Refining an antibody against a Belliella helix-turn-helix protein

An aspartate near the end of a helix is the landmark of this site, on a helix-turn-helix protein from Belliella. The starting antibody Fv cups its side chain with the backbone of a light-chain loop. All structures here are predicted, and every effect on binding is a computed judgment of the modelled interface, not a measurement.

Target sequence: MRNITKDELKSKLAKKIKELREDRGWTQEELALKLNFKDKQAINRYEIQGANPTSYNLILLCKAFEINLNDLFDFLDD

Starting design: VH: EVQLVESGGGLVQPGGSLRLSCAASGFTFSDNFMHWVRQATGKGLEWVSGIKNADITLYPDSVKGRFTISRENAKNSLYLQMNSLRAGDTAVYYCARLQKTESGNYLYIDVWGQGTTVTVSS VL: DIQMTQSPSTLSASVGDRVTITCRASQSVSKWLAWYQQKPGKAPKLLIYKASTLQSGVPSRFSGSGSGTEFTLTISSLQPDDFATYYCKQGFFRATFGQGTKVEIK

Modelled complex:
Amino acid sequence: MRNITKDELKSKLAKKIKELREDRGWTQEELALKLNFKDKQAINRYEIQGANPTSYNLILLCKAFEINLNDLFDFLDD
Amino acid sequence: EVQLVESGGGLVQPGGSLRLSCAASGFTFSDNFMHWVRQATGKGLEWVSGIKNADITLYPDSVKGRFTISRENAKNSLYLQMNSLRAGDTAVYYCARLQKTESGNYLYIDVWGQGTTVTVSS
Amino acid sequence: DIQMTQSPSTLSASVGDRVTITCRASQSVSKWLAWYQQKPGKAPKLLIYKASTLQSGVPSRFSGSGSGTEFTLTISSLQPDDFATYYCKQGFFRATFGQGTKVEIK
């Protein structure tokens, strides 16, 4: 795992979540529904504003995407 | 029997336009995501477009802004509008159906058409 | 973008041989990888999806394994019908193909 700044982590994670969602053909609303969120605002915060998901919400994302946690953070293995 | 039949290929000059069609039969067309995939002579496969519905389409950078995928579910038809064509777009173009796993989350190509040939040459 | 690299590019084998083709992803693709067979002048045909699940109608001599970044297609005993080019593919709604592996008769 390489060194990464906080801002770089937020940016890469936001991009990864968006890429995973788009590769499934899901809207932000559809992903929100899969996570049992009330609306898409949390998804938008993850993808655009770089908000850090809680560890619980990272698990929900991994379940929805059908990946493990290491796959979500694979940009750290470079 | 599931079938995909492409048409509309031909010879076109660089900078020109061409519209490909794909006729689907043997399944409920509106239920499936669709792809266009191309292959230049003696080369590998290259994905060039995907469609879920009119609002959700995807393109690689190599064709984005030049190619437009569309569908008419009532006619069981998929289309690819290709503009600003280049020599590098010369290929056989395949129509492809994406199937879902039981979870509904994983998509994979399960059926291919036989292809239509596009030649971009001066 | 995720790059898919196959090895070898060309493989010479005899009927009855065990054939192994490798596909390597530049980033983890989990188990979400498919294998396709293509004969000259024909469209590709799905062999395996989810890394190891055999498509209906595909002979059991074909098997797939791997996860993450490294995947293998194995033909346990090569048959005359198996001389073809094989492609791995990653992605759901997108697709990235490997460059292909041509299996030729020795």

Numbering runs sequentially along each chain. At the start, light-chain Phe92, Phe93 and Arg94 in CDR-L3 make backbone hydrogen bonds to that aspartate, target Asp23. CDR-L1 reaches target Glu66, Asp71 and Asp74. Heavy-chain Lys52 in CDR-H2 forms a salt bridge with target Glu30, while CDR-H3 meets target Trp26 and Glu66.

Trial 1. With light-chain S30Y/F93V, the modelled interface is essentially unchanged, and the starting design stays. In CDR-L1, Ser30 only grazes the target, whereas Tyr30 hydrogen-bonds to target Lys16 and Asp74 and packs against Ile67 and Asp71. Val93 keeps the backbone-to-backbone bond with target Asp23 but loses the bond to its side chain. Light-chain Ser28, Trp32 and Phe92 also give up hydrogen bonds, so gains and losses may cancel.

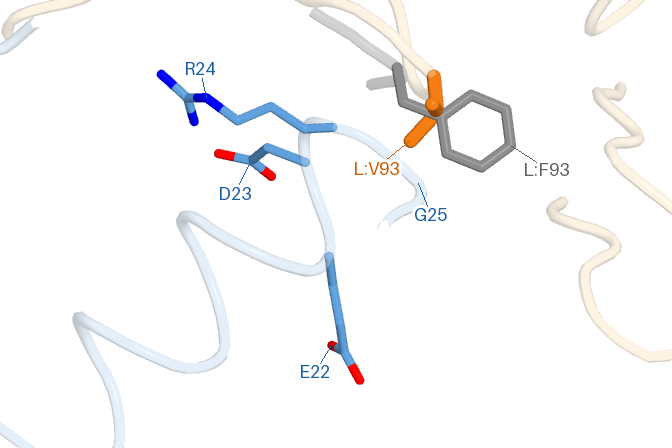
Light-chain F93V beside target Asp23, Arg24 and Gly25, with the old side chain gray, the new one orange and target residues blue. Only one of the repeated predictions is pictured each time, with dashes for its possible hydrogen bonds; the discussion ignores those that don't recur across predictions.

Trial 2. Heavy-chain Y106N with light-chain F93L is computed to be favorable, and both changes carry forward. Neither tyrosine nor asparagine at heavy-chain 106, in CDR-H3, touches the target steadily in this comparison. Light-chain Leu93 retains phenylalanine's bonds and packing at target Asp23 but leaves Gly25, against which heavy-chain Lys52 now packs. The smaller leucine may let neighboring loops settle, though this trial cannot divide the credit.

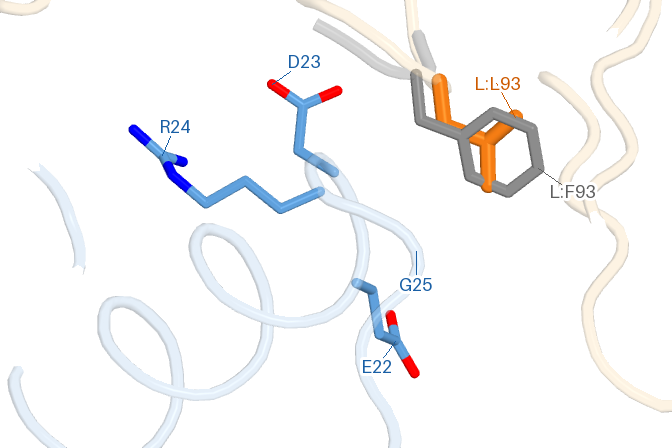
Light-chain F93L with target Glu22, Asp23, Arg24 and Gly25.

Trial 3. Light-chain S30K scores far below the best design so far. In that design, Ser30 hydrogen-bonds to target Asp71. Lysine might seem a natural partner for an aspartate, but the variant has no reliably predicted pose, so its contacts offer no explanation. Opposite charges alone do not guarantee a fit.

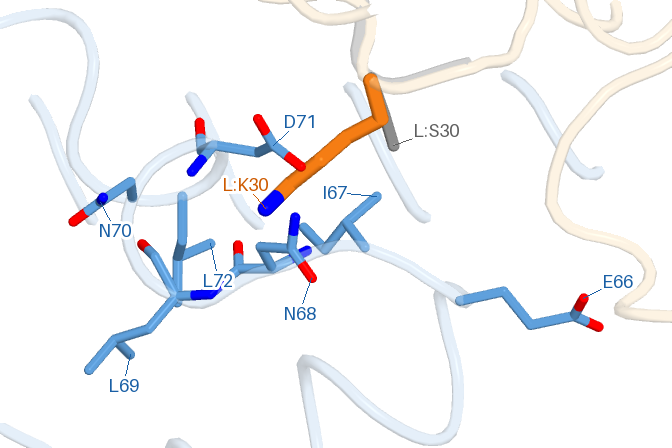
Light-chain S30K overlaid on the earlier design's pose, near target Glu66, Ile67 and Asp71.

Trial 4. The modelled interface deteriorates sharply with light-chain R94S. Arg94 forms a salt bridge with target Glu22 while its backbone bonds to Asp23. Serine has neither the charge nor the reach for that bridge, which plausibly explains why the variant cannot be placed on the target with confidence.

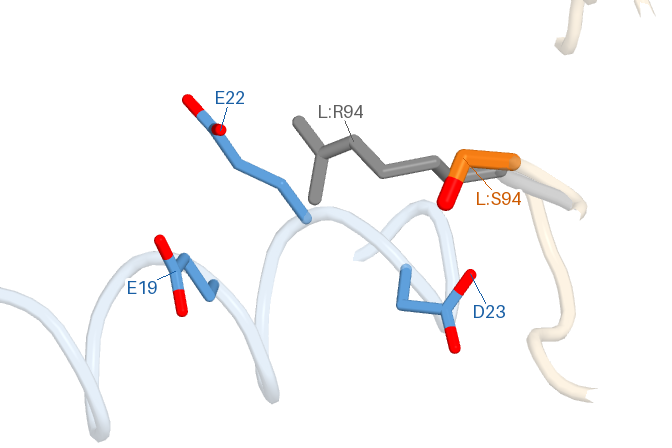
Light-chain R94S overlaid on the earlier design's pose, beside target Glu19, Glu22 and Asp23.

Trial 5. Heavy-chain L58I/N105Q is computed to be strongly unfavorable. Leu58 in CDR-H2 packs against target Glu22, and Asn105 in CDR-H3 rests on target Trp26 and hydrogen-bonds to Glu66. Both changes look conservative, one moving a branch point and the other lengthening an amide side chain. Yet no dependable pose emerges, and either could be responsible.

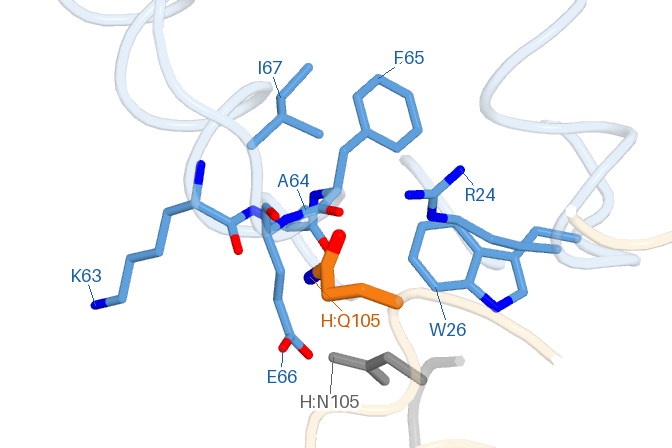
Heavy-chain N105Q overlaid on the earlier design's pose, near target Trp26, Ala64 and Glu66.

Trial 6. Light-chain F92Y scores far below the best design so far. Phe92 packs against target Asp23 and Arg24 and makes a backbone bond to Asp23. Tyrosine adds only a hydroxyl, but the predicted pose becomes uncertain. There may be no room or bonding partner for a polar tip here.

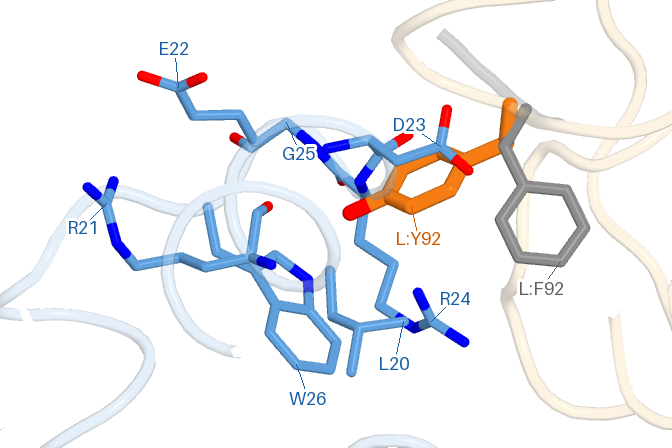
Light-chain F92Y overlaid on the earlier design's pose, near target Leu20, Asp23 and Arg24.

Trial 7. With light-chain S28E, the modelled interface deteriorates greatly. Ser28 in CDR-L1 hydrogen-bonds to target Asp71. Glu28 keeps the packing and the backbone bond to target Asp74, but replaces the Asp71 bond with a negative charge close to that residue's own. Repulsion is the likely cause. Heavy-chain Ser103 also loses its bond to target Glu66, as does light-chain Gln27 to target Lys16.

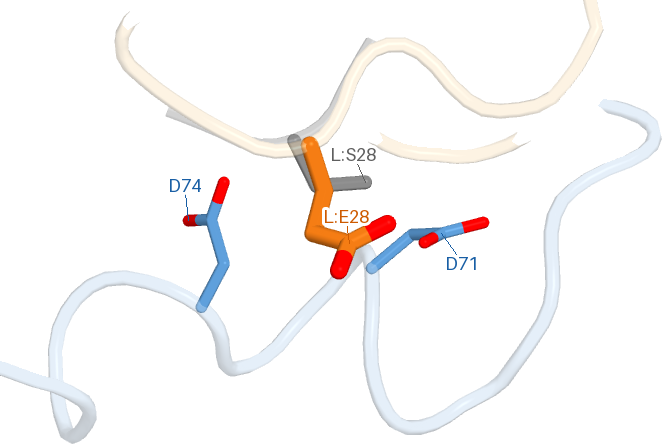
Light-chain S28E with target Asp71 and Asp74.

Trial 8. Light-chain G91S/L93P is computed to be highly unfavorable. Gly91 only brushes target Asp23, while Leu93 bonds to it through the backbone. Proline has no backbone NH to donate, and serine adds bulk where there was none. Either could disturb CDR-L3, but without a trustworthy pose or separate variants the cause stays open.

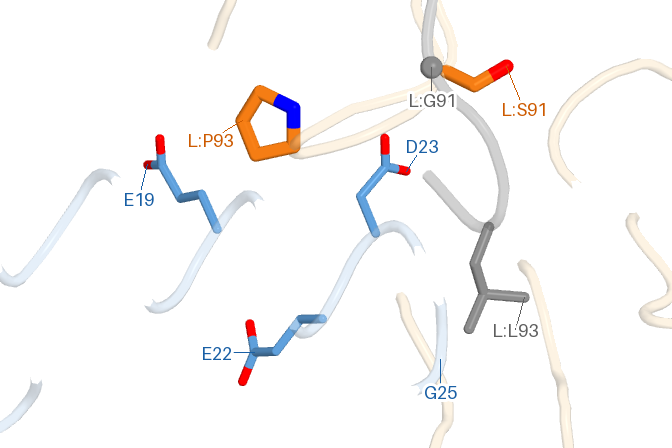
Light-chain G91S/L93P overlaid on the earlier design's pose, near target Glu22, Asp23 and Gly25.

Trial 9. Light-chain S30M scores below the best design so far. Methionine trades serine's hydrogen bond to target Asp71 for packing against Leu20, Ile67 and Asp71. Nearby, light-chain Gln27 loses its bond to target Lys16, and Ser28 its backbone bond to target Asp74. The added nonpolar contact apparently does not repay the lost polar ones.

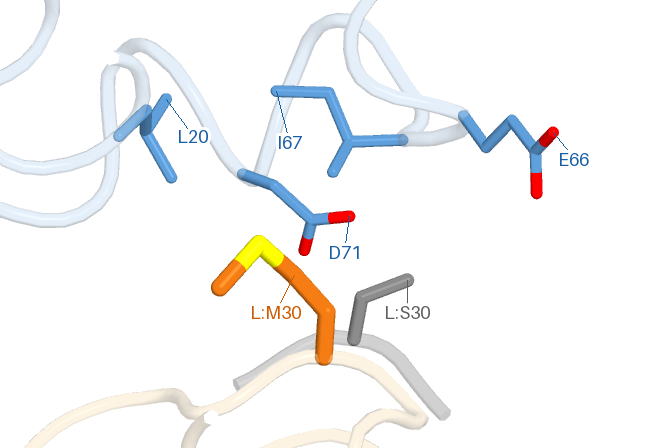
Light-chain S30M with target Leu20, Ile67 and Asp71.

Trial 10. The modelled interface improves with heavy-chain I56F, which carries forward. Ile56 in CDR-H2 packs only against target Gly25, whereas Phe56 spreads across Glu22, Gly25, Trp26 and Thr27. Glycine has no side chain and leaves its backbone exposed, so this target loop probably offers a good seat for a broad, flat ring.

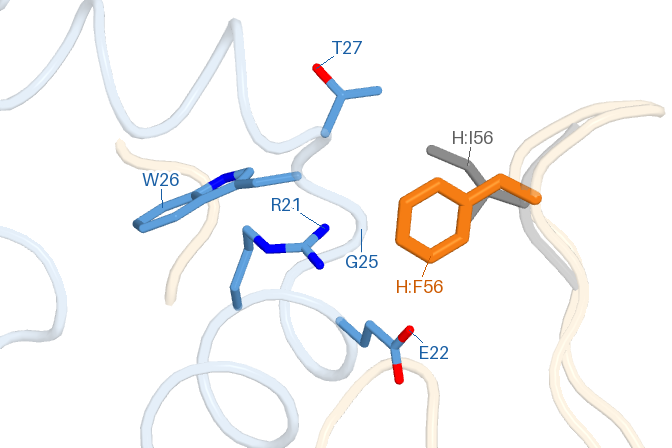
Heavy-chain I56F with target Glu22, Gly25, Trp26 and Thr27.

Trial 11. Light-chain G91N is computed to be very unfavorable. Gly91 lies at the fringe of target Asp23, and Asn91 makes no steady target contact. Packing is lost elsewhere, at heavy-chain Lys52 and Leu58 and at light-chain Ser28. The effect seems indirect: the loop may need glycine's small size or backbone freedom, which would also fit trial 8.

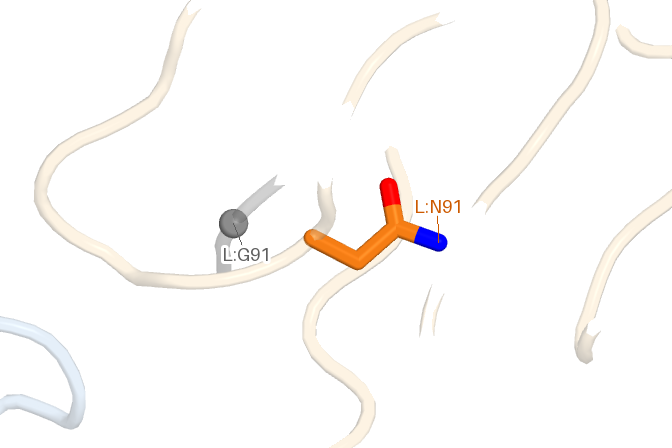
Light-chain G91N, with the old binder overlaid on the new pose and no target residue close enough to draw.

Trial 12. Light-chain L93F, restoring the original residue, scores below the best design so far. Contacts with target Asp23 are the same, and heavy-chain Asn105 and Asn106 gain bonds to target Lys34 and Arg24, respectively. However, heavy-chain Lys52 and Leu58 lose their packing, and light-chain Gln27 its bond to target Lys16. This isolates a preference for leucine over phenylalanine, perhaps through how the surrounding loops sit.

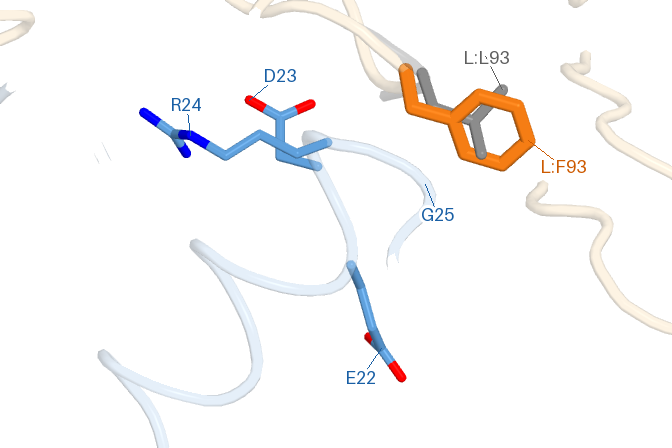
Light-chain L93F with target Glu22, Asp23, Arg24 and Gly25.

Trial 13. Heavy-chain F56N makes the modelled interface deteriorate. Asn56 gains a hydrogen bond to the backbone of target Gly25 and still packs there, but gives up the ring's contact with Glu22, Trp26 and Thr27. As in trial 10, broad coverage appears to be what counts at this position.

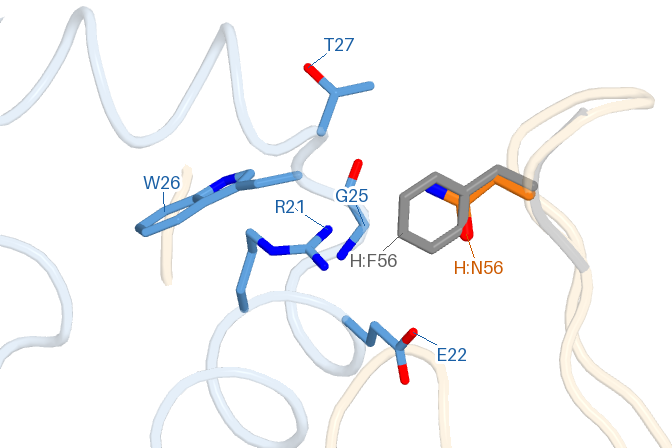
Heavy-chain F56N with target Glu22, Gly25, Trp26 and Thr27.

Trial 14. Heavy-chain L58K is computed to be unfavorable. Leu58 packs against target Glu22, and Lys58 forms a salt bridge with it instead. Meanwhile, light-chain Arg94 loses its own bridge to that glutamate, and CDR-L1 contacts thin out. The lysine seems to compete for a partner that is already taken.

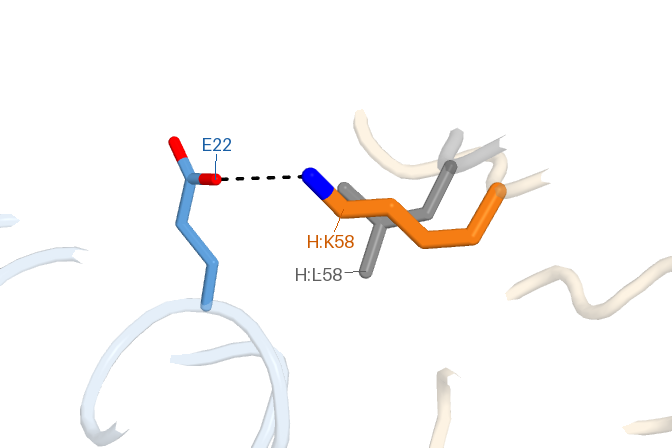
Heavy-chain L58K with target Glu22.

Trial 15. Light-chain F92M scores above the best design so far and is kept. Met92 preserves the backbone bond to target Asp23 and the packing on Asp23 and Arg24, while heavy-chain Asn106 gains a bond to target Glu66. A flexible nonpolar side chain may fit more easily than a rigid ring, although its own contacts do not explain the gain.

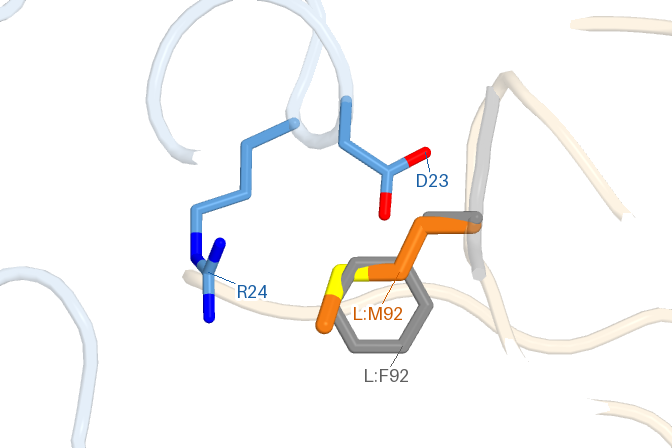
Light-chain F92M with target Asp23 and Arg24.

The best design overall carries heavy-chain I56F/Y106N and light-chain F92M/F93L. It scores far above the start, and its interface is predicted with confidence.

Final design: VH: EVQLVESGGGLVQPGGSLRLSCAASGFTFSDNFMHWVRQATGKGLEWVSGIKNADFTLYPDSVKGRFTISRENAKNSLYLQMNSLRAGDTAVYYCARLQKTESGNNLYIDVWGQGTTVTVSS VL: DIQMTQSPSTLSASVGDRVTITCRASQSVSKWLAWYQQKPGKAPKLLIYKASTLQSGVPSRFSGSGSGTEFTLTISSLQPDDFATYYCKQGMLRATFGQGTKVEIK

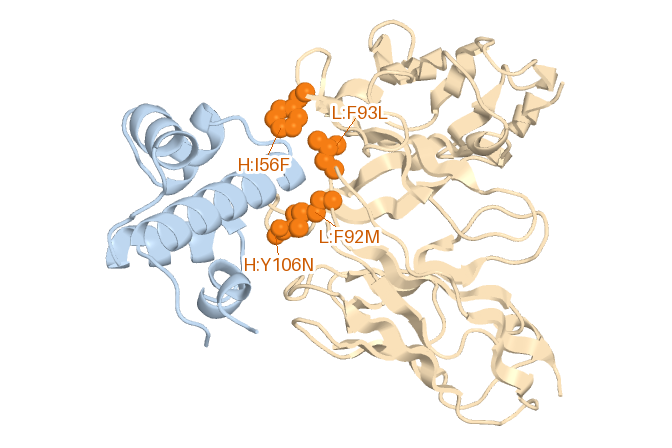
The final complex, with the target pale blue, the binder pale orange and side chains that differ from the start as orange spheres.

Against this target, the predictions favor a CDR-L3 whose backbone cradles target Asp23: glycine at light-chain 91, flexible nonpolar methionine at 92, leucine at 93, and arginine at 94 to pair with target Glu22. In CDR-L1, they favor small hydroxyl side chains at 28 and 30, bonded to target Asp71. On the heavy chain, they favor an aromatic ring at 56 over the target's Gly25 loop, and leucine over lysine at 58. Heavy-chain Lys52 pairs with target Glu30, and polar Ser103, Asn105 and Asn106 bond to target Glu66, though none of these is tested alone.

The same predictions argue against a negative charge beside target Asp71, lysine or methionine at light-chain 30, asparagine at 91, tyrosine at 92, and a second positive charge competing for target Glu22. A new hydrogen bond or salt bridge is worth weighing against the contacts it displaces.